User: Here is the target, the Enterococcus recombinase RecT: MATNESLKNQLAEKPQKQVAPGQLGLKALMNTPTMRKKFEEVLHDNANAFMSNVMTLVSNDSYLADSEPMSIMSGALTAATLNLGLDKNLGYAYLVPFNSKNKQTGKWEKKAQFMLGYKGYIQLAQRSGKYKALNVIEVYEGELKSWNRLTEEFEFDPNGRTSDEVIGYVGFFELLKGFKKTVYWTKQEI
And the starting minibinder: DSFLTKEELKEALELFKPLKEIVEKIAKEGGGDPEFIKALILLFKEAIEVIEELIKAMEEAEQ
Where do they meet?

Model: The binder's first helix lies against target Tyr121 and Lys130, while its second covers a largely hydrophobic sheet including target Val136, Tyr169, Phe173 and Trp185. All structures and binding effects here are computed, not measured.

User: Binder Val23, in the first helix, touches target Tyr121. What does p.Val23Ala do?

Model: Predicted binding is essentially unchanged. The pose is uncertain, so alanine's contacts are unknown.

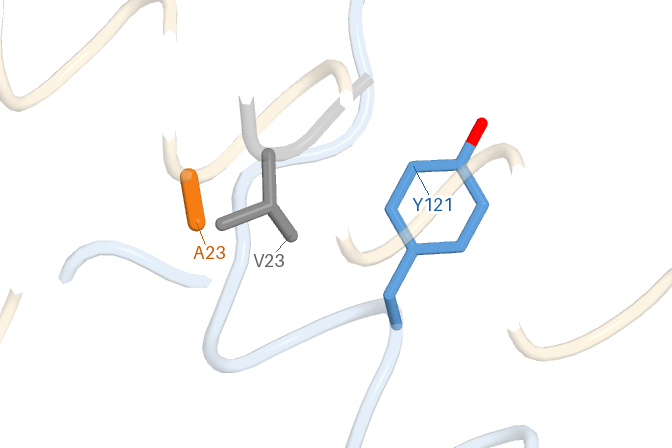
Binder p.Val23Ala beside Tyr121, with the old side chain gray, the new one orange and target residues blue. Only one of the repeated predictions is pictured each time, with dashes for its possible hydrogen bonds; the text counts only contacts that most of the models share.

User: And p.Phe36Lys? That second-helix ring rests on target Tyr118, Val136, Glu138 and Tyr169.

Model: It is a predicted loss, with no reliable pose. Lysine probably cannot replace the ring's broad packing, even with Glu138 nearby.

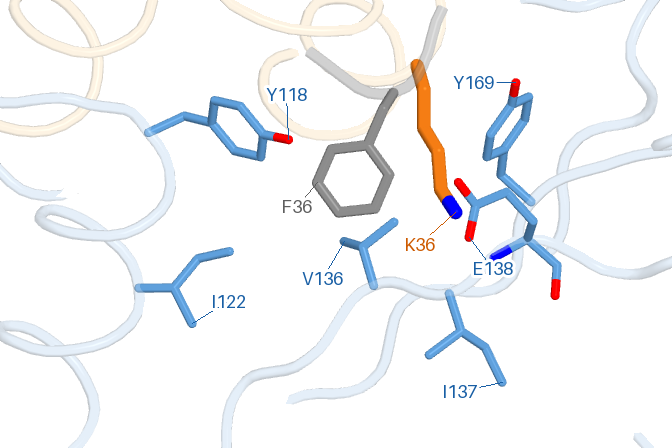
p.Phe36Lys, laid onto the earlier pose, near target Tyr118, Val136, Glu138 and Tyr169.

User: Next is p.Glu35Arg/p.Ala39Leu. Glu35 hydrogen-bonds to target Tyr169 and touches Lys187 and Ile190; Ala39 meets Tyr169 and Trp185.

Model: The pair is expected to reduce affinity, and its placement is doubtful. Charge repulsion from Lys187 or crowding by leucine could be responsible.

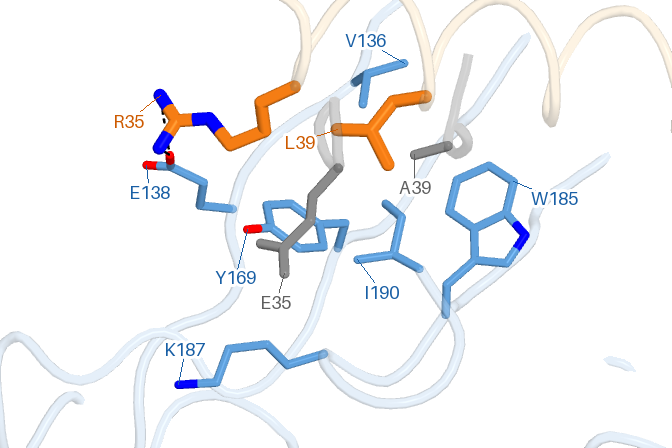
p.Glu35Arg/p.Ala39Leu with target Tyr169, Trp185, Lys187 and Ile190.

User: What about p.Val23Leu, at the contact with target Tyr121?

Model: Predicted binding is much stronger. Leu23 reaches target Tyr118, as binder Ile26 now does too, suggesting that the longer side chain seats the helix better. This becomes the working design.

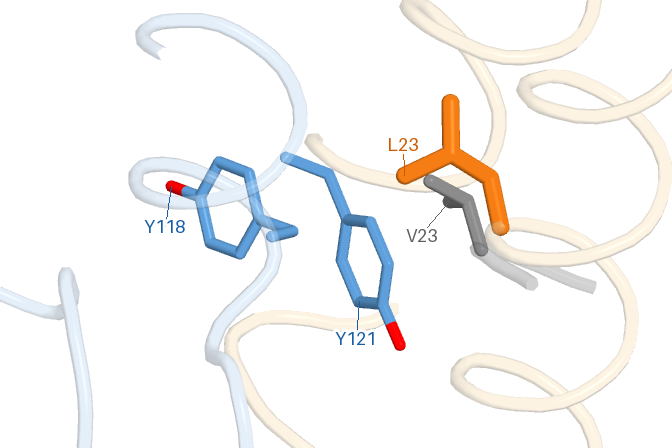
p.Val23Leu with target Tyr118 and Tyr121.

User: Leu43 sits among target Leu134, Val136, Gly171, Phe172 and Trp185. How does p.Leu43Asn fare?

Model: It brings a large predicted loss and no dependable pose. Burying a polar amide in this greasy patch is probably costly.

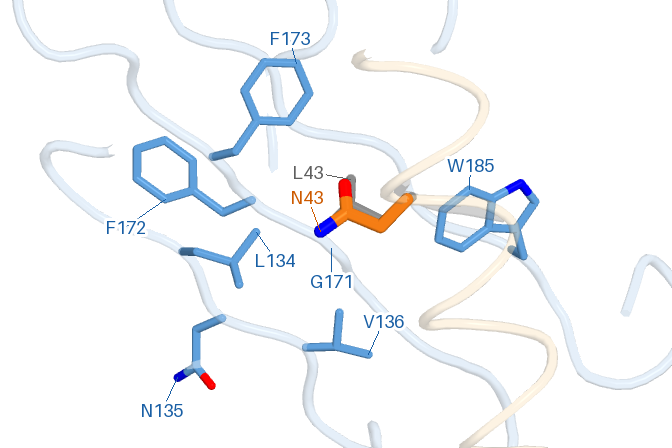
p.Leu43Asn with target Leu134, Val136, Gly171, Phe172 and Trp185.

User: And p.Ala47Met, where alanine faces target Phe173?

Model: Predicted binding is much weaker, and the binder cannot be placed with confidence. There may be too little room for methionine.

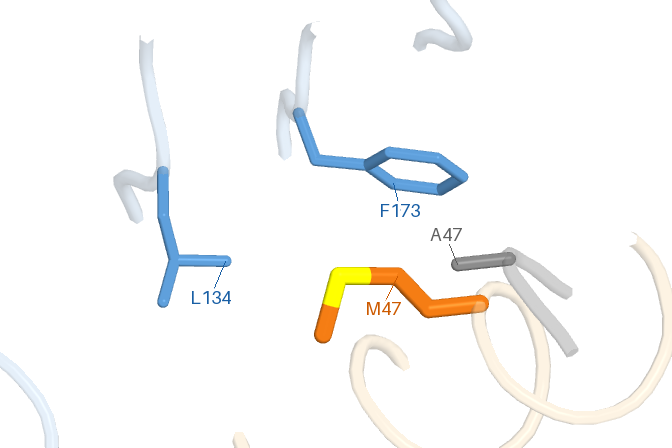
p.Ala47Met with target Leu134 and Phe173.

User: Leu23 leans on target Tyr118. What happens with p.Leu23Phe?

Model: Expected affinity holds steady. The ring adds target Tyr121 and Ile122, but binder Ile26 loses Tyr118, perhaps offsetting that. Leucine stays.

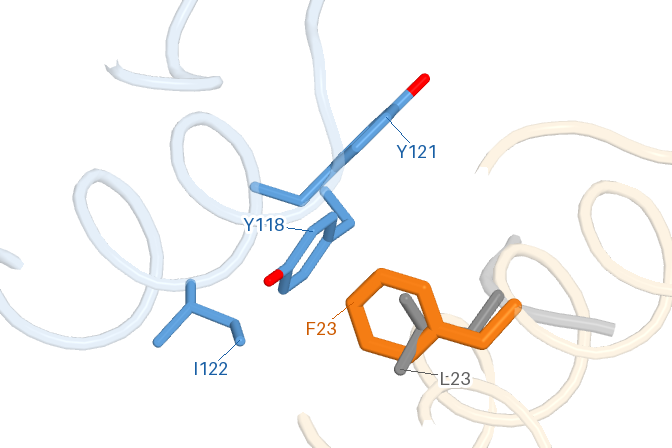
p.Leu23Phe with target Tyr118, Tyr121 and Ile122.

User: How about p.Leu40Tyr? This second-helix leucine touches target Tyr118 and Val136.

Model: There is no appreciable predicted change. Tyrosine also reaches target Ile122, Leu134 and Asn135 and hydrogen-bonds to the Val136 backbone. However, binder Glu11 loses its salt bridge to target Lys130, a possible trade-off. The mutation is not kept.

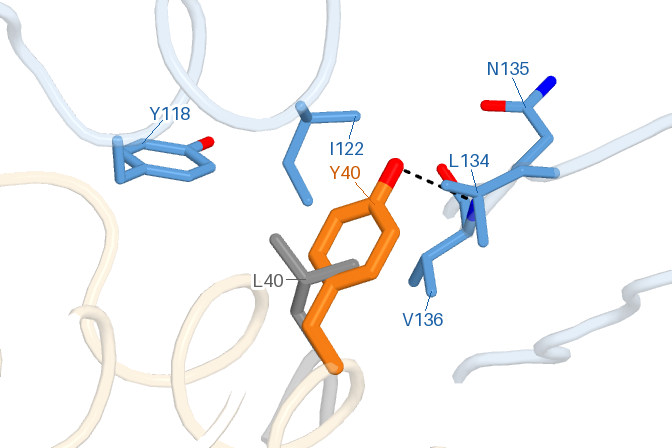
p.Leu40Tyr with target Tyr118, Ile122, Leu134, Asn135 and Val136.

User: Consider p.Leu15Phe/p.Phe44Asp. Leu15 contacts target Ala125, Lys130 and Tyr131, and Phe44 contacts Leu134.

Model: Together they give weaker predicted binding. Phe15 shifts toward target Tyr121, making a backbone hydrogen bond, while Asp44 has no stable partner. Uncovering Leu134 may hurt, but neither mutation is isolated.

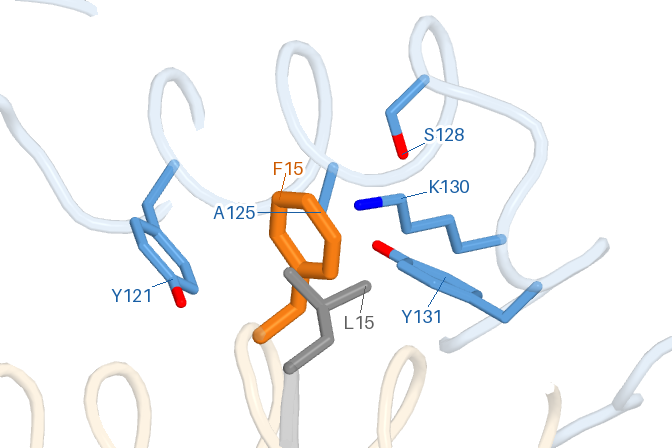
p.Leu15Phe with target Tyr121, Ala125, Ser128, Lys130 and Tyr131.

User: Phe36 now lies on target Val136, Glu138 and Tyr169. What does p.Phe36Met do?

Model: It is expected to reduce affinity sharply. Methionine keeps those neighbors and adds target Tyr118 and Ile137, but the binder shifts. A flat, rigid ring seems to fit better than a flexible chain.

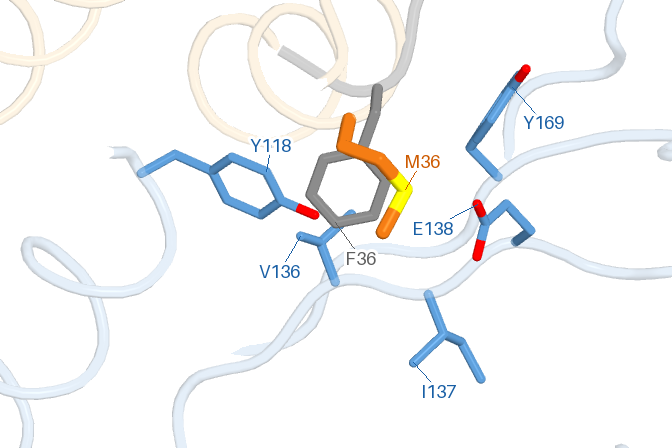
p.Phe36Met with target Tyr118, Val136, Ile137, Glu138 and Tyr169.

User: And p.Leu23Phe/p.Phe44Glu, whose original residues touch target Tyr118 and Leu134, respectively?

Model: That is a predicted loss. Phe23 meets target Tyr118 and Ile122, while Glu44 only grazes Leu134. Since Phe23 alone is neutral, the likely cause is putting a charge against that hydrophobic residue.

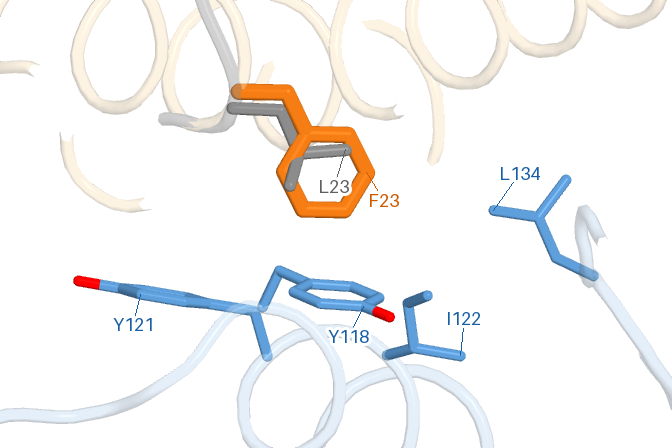
p.Leu23Phe with target Tyr118, Tyr121, Ile122 and Leu134.

User: What of p.Leu19Trp/p.Phe36Leu? Leu19 rests on target Tyr121, and Phe36 on Val136, Glu138 and Tyr169.

Model: Predicted binding is far weaker, and the pose moves. Trp19 extends to target Leu124 and Ala125, while Leu36 makes the contacts methionine does. This fits a preference for the ring at 36, though tryptophan may share the blame.

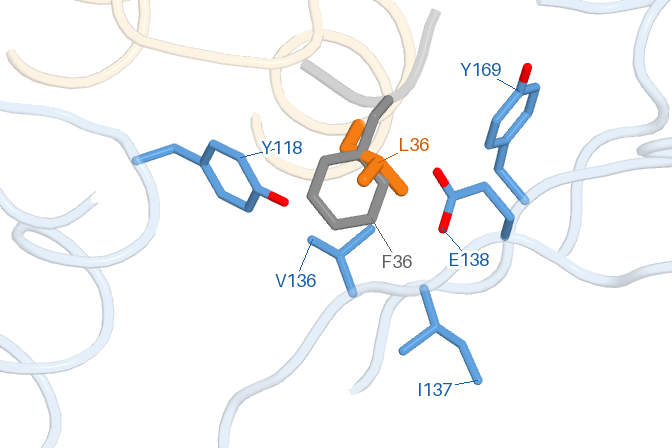
p.Phe36Leu with target Tyr118, Val136, Ile137, Glu138 and Tyr169.

User: Then comes p.Ile22Glu/p.Leu40Tyr. Ile22 touches target Tyr121, and Leu40 touches Tyr118 and Val136.

Model: This candidate is a predicted gain and becomes the working design. Glu22 hydrogen-bonds to target Tyr121 and touches Thr3, while Tyr40 again bonds to the Val136 backbone. Tyr40 alone is neutral, so Glu22 appears to contribute, perhaps by anchoring the first helix.

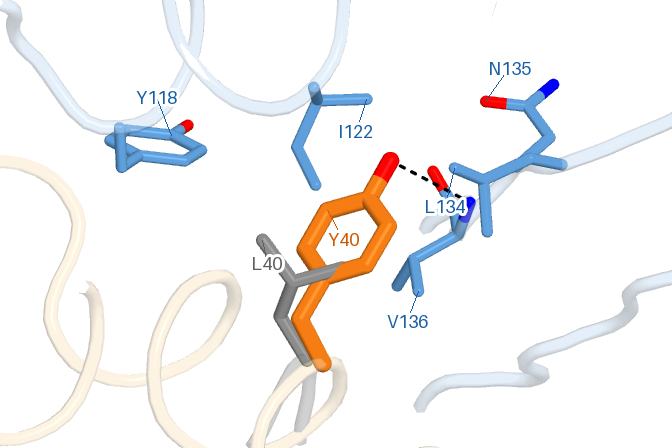
p.Leu40Tyr with target Tyr118, Ile122, Leu134, Asn135 and Val136.

User: What does p.Tyr40Leu do now? The tyrosine spans target Tyr118, Ile122, Leu134, Asn135 and Val136.

Model: The predicted loss is large, and the pose becomes unreliable. Glu22 apparently helps only alongside Tyr40, whose ring and hydrogen bond may hold the binder in position.

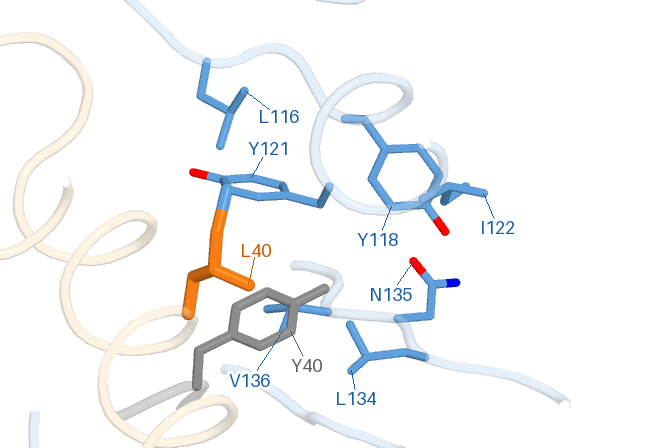
p.Tyr40Leu with target Tyr118, Ile122, Leu134, Asn135 and Val136.

User: And p.Phe3Gly, at a binder loop position that now lacks a lasting target contact?

Model: Predicted binding stays level. Glycine finds no steady partner either, so this side chain seems dispensable. The working design stands.

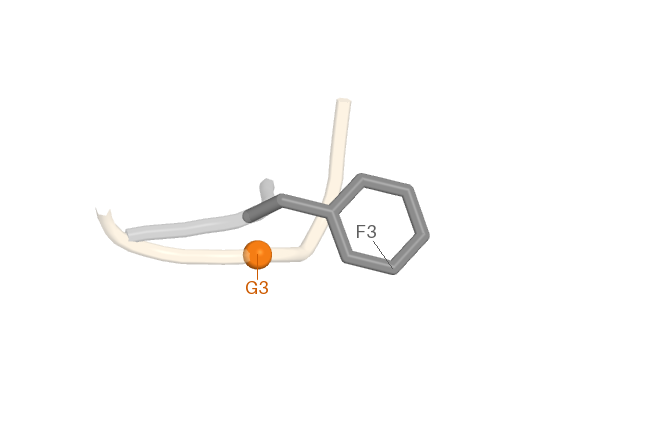
p.Phe3Gly, with no target residue close enough to draw.

User: Ala47 still faces target Phe173. How does p.Ala47Met fare in this background?

Model: It is expected to reduce affinity. Methionine reaches target Leu134 and Leu175 as well, but binder Phe16 loses Phe173. Both results at 47 suggest that bulk disturbs the surrounding packing.

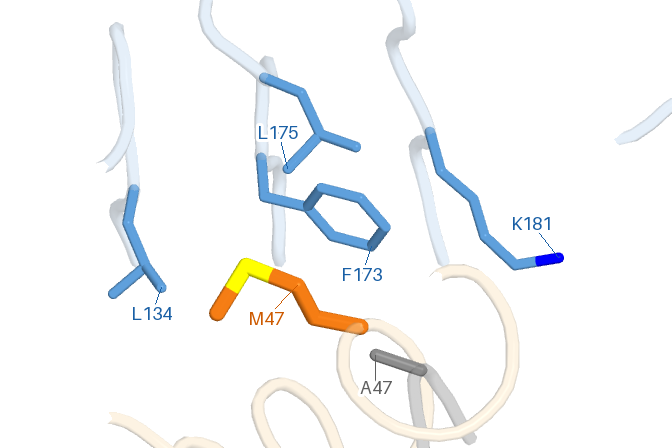
p.Ala47Met with target Leu134, Phe173, Leu175 and Lys181.

User: Glu8, in the first helix, forms a salt bridge with target Lys177. What about p.Glu8Ile?

Model: Expected affinity is about the same. Isoleucine still lies against Lys177, so the salt bridge probably adds little. Glutamate stays.

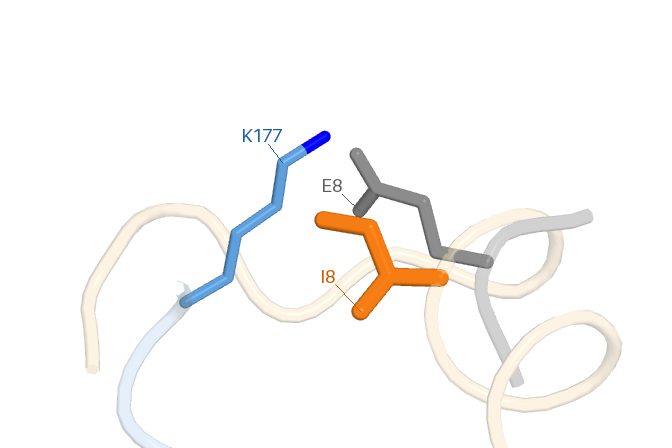
p.Glu8Ile beside target Lys177.

User: Which design comes out best?

Model: The one carrying p.Ile22Glu/p.Val23Leu/p.Leu40Tyr: DSFLTKEELKEALELFKPLKEELEKIAKEGGGDPEFIKAYILLFKEAIEVIEELIKAMEEAEQ
Its predicted binding is much stronger than the starting design's, and its modelled interface is confident.

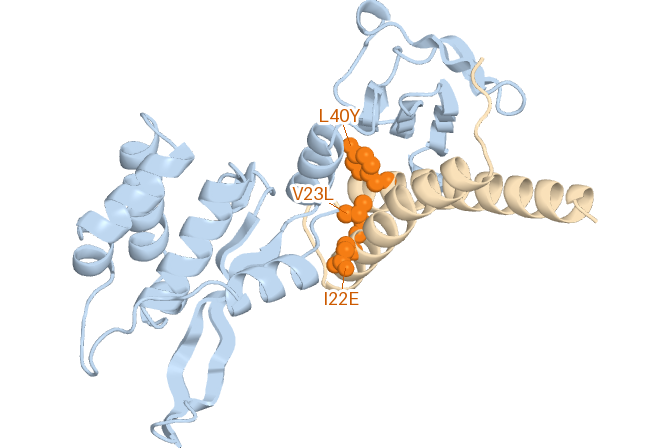
The final complex, with the target pale blue, the binder pale orange and the mutated side chains as orange spheres.

User: So what does this target want from a binder?

Model: The predictions favor a hydrophobic face with well-placed hydrogen bonds. On the binder's first helix, that means leucine or phenylalanine at 23 against target Tyr118, and Glu22 bonding to target Tyr121. That glutamate is favored together with Tyr40, which bridges the target's helix and sheet and bonds to the Val136 backbone.

Along the second helix, they favor Phe36 over target Val136 and Tyr169, nonpolar Leu43 on the sheet, small Ala47 against target Phe173, and probably hydrophobic Phe44 on target Leu134. Binder positions 3 and 8 appear tolerant. The changes to avoid are losing the ring at 36, adding polarity at 43 or bulk at 47, and probably placing an acid at 44 or combining Arg35 with Leu39.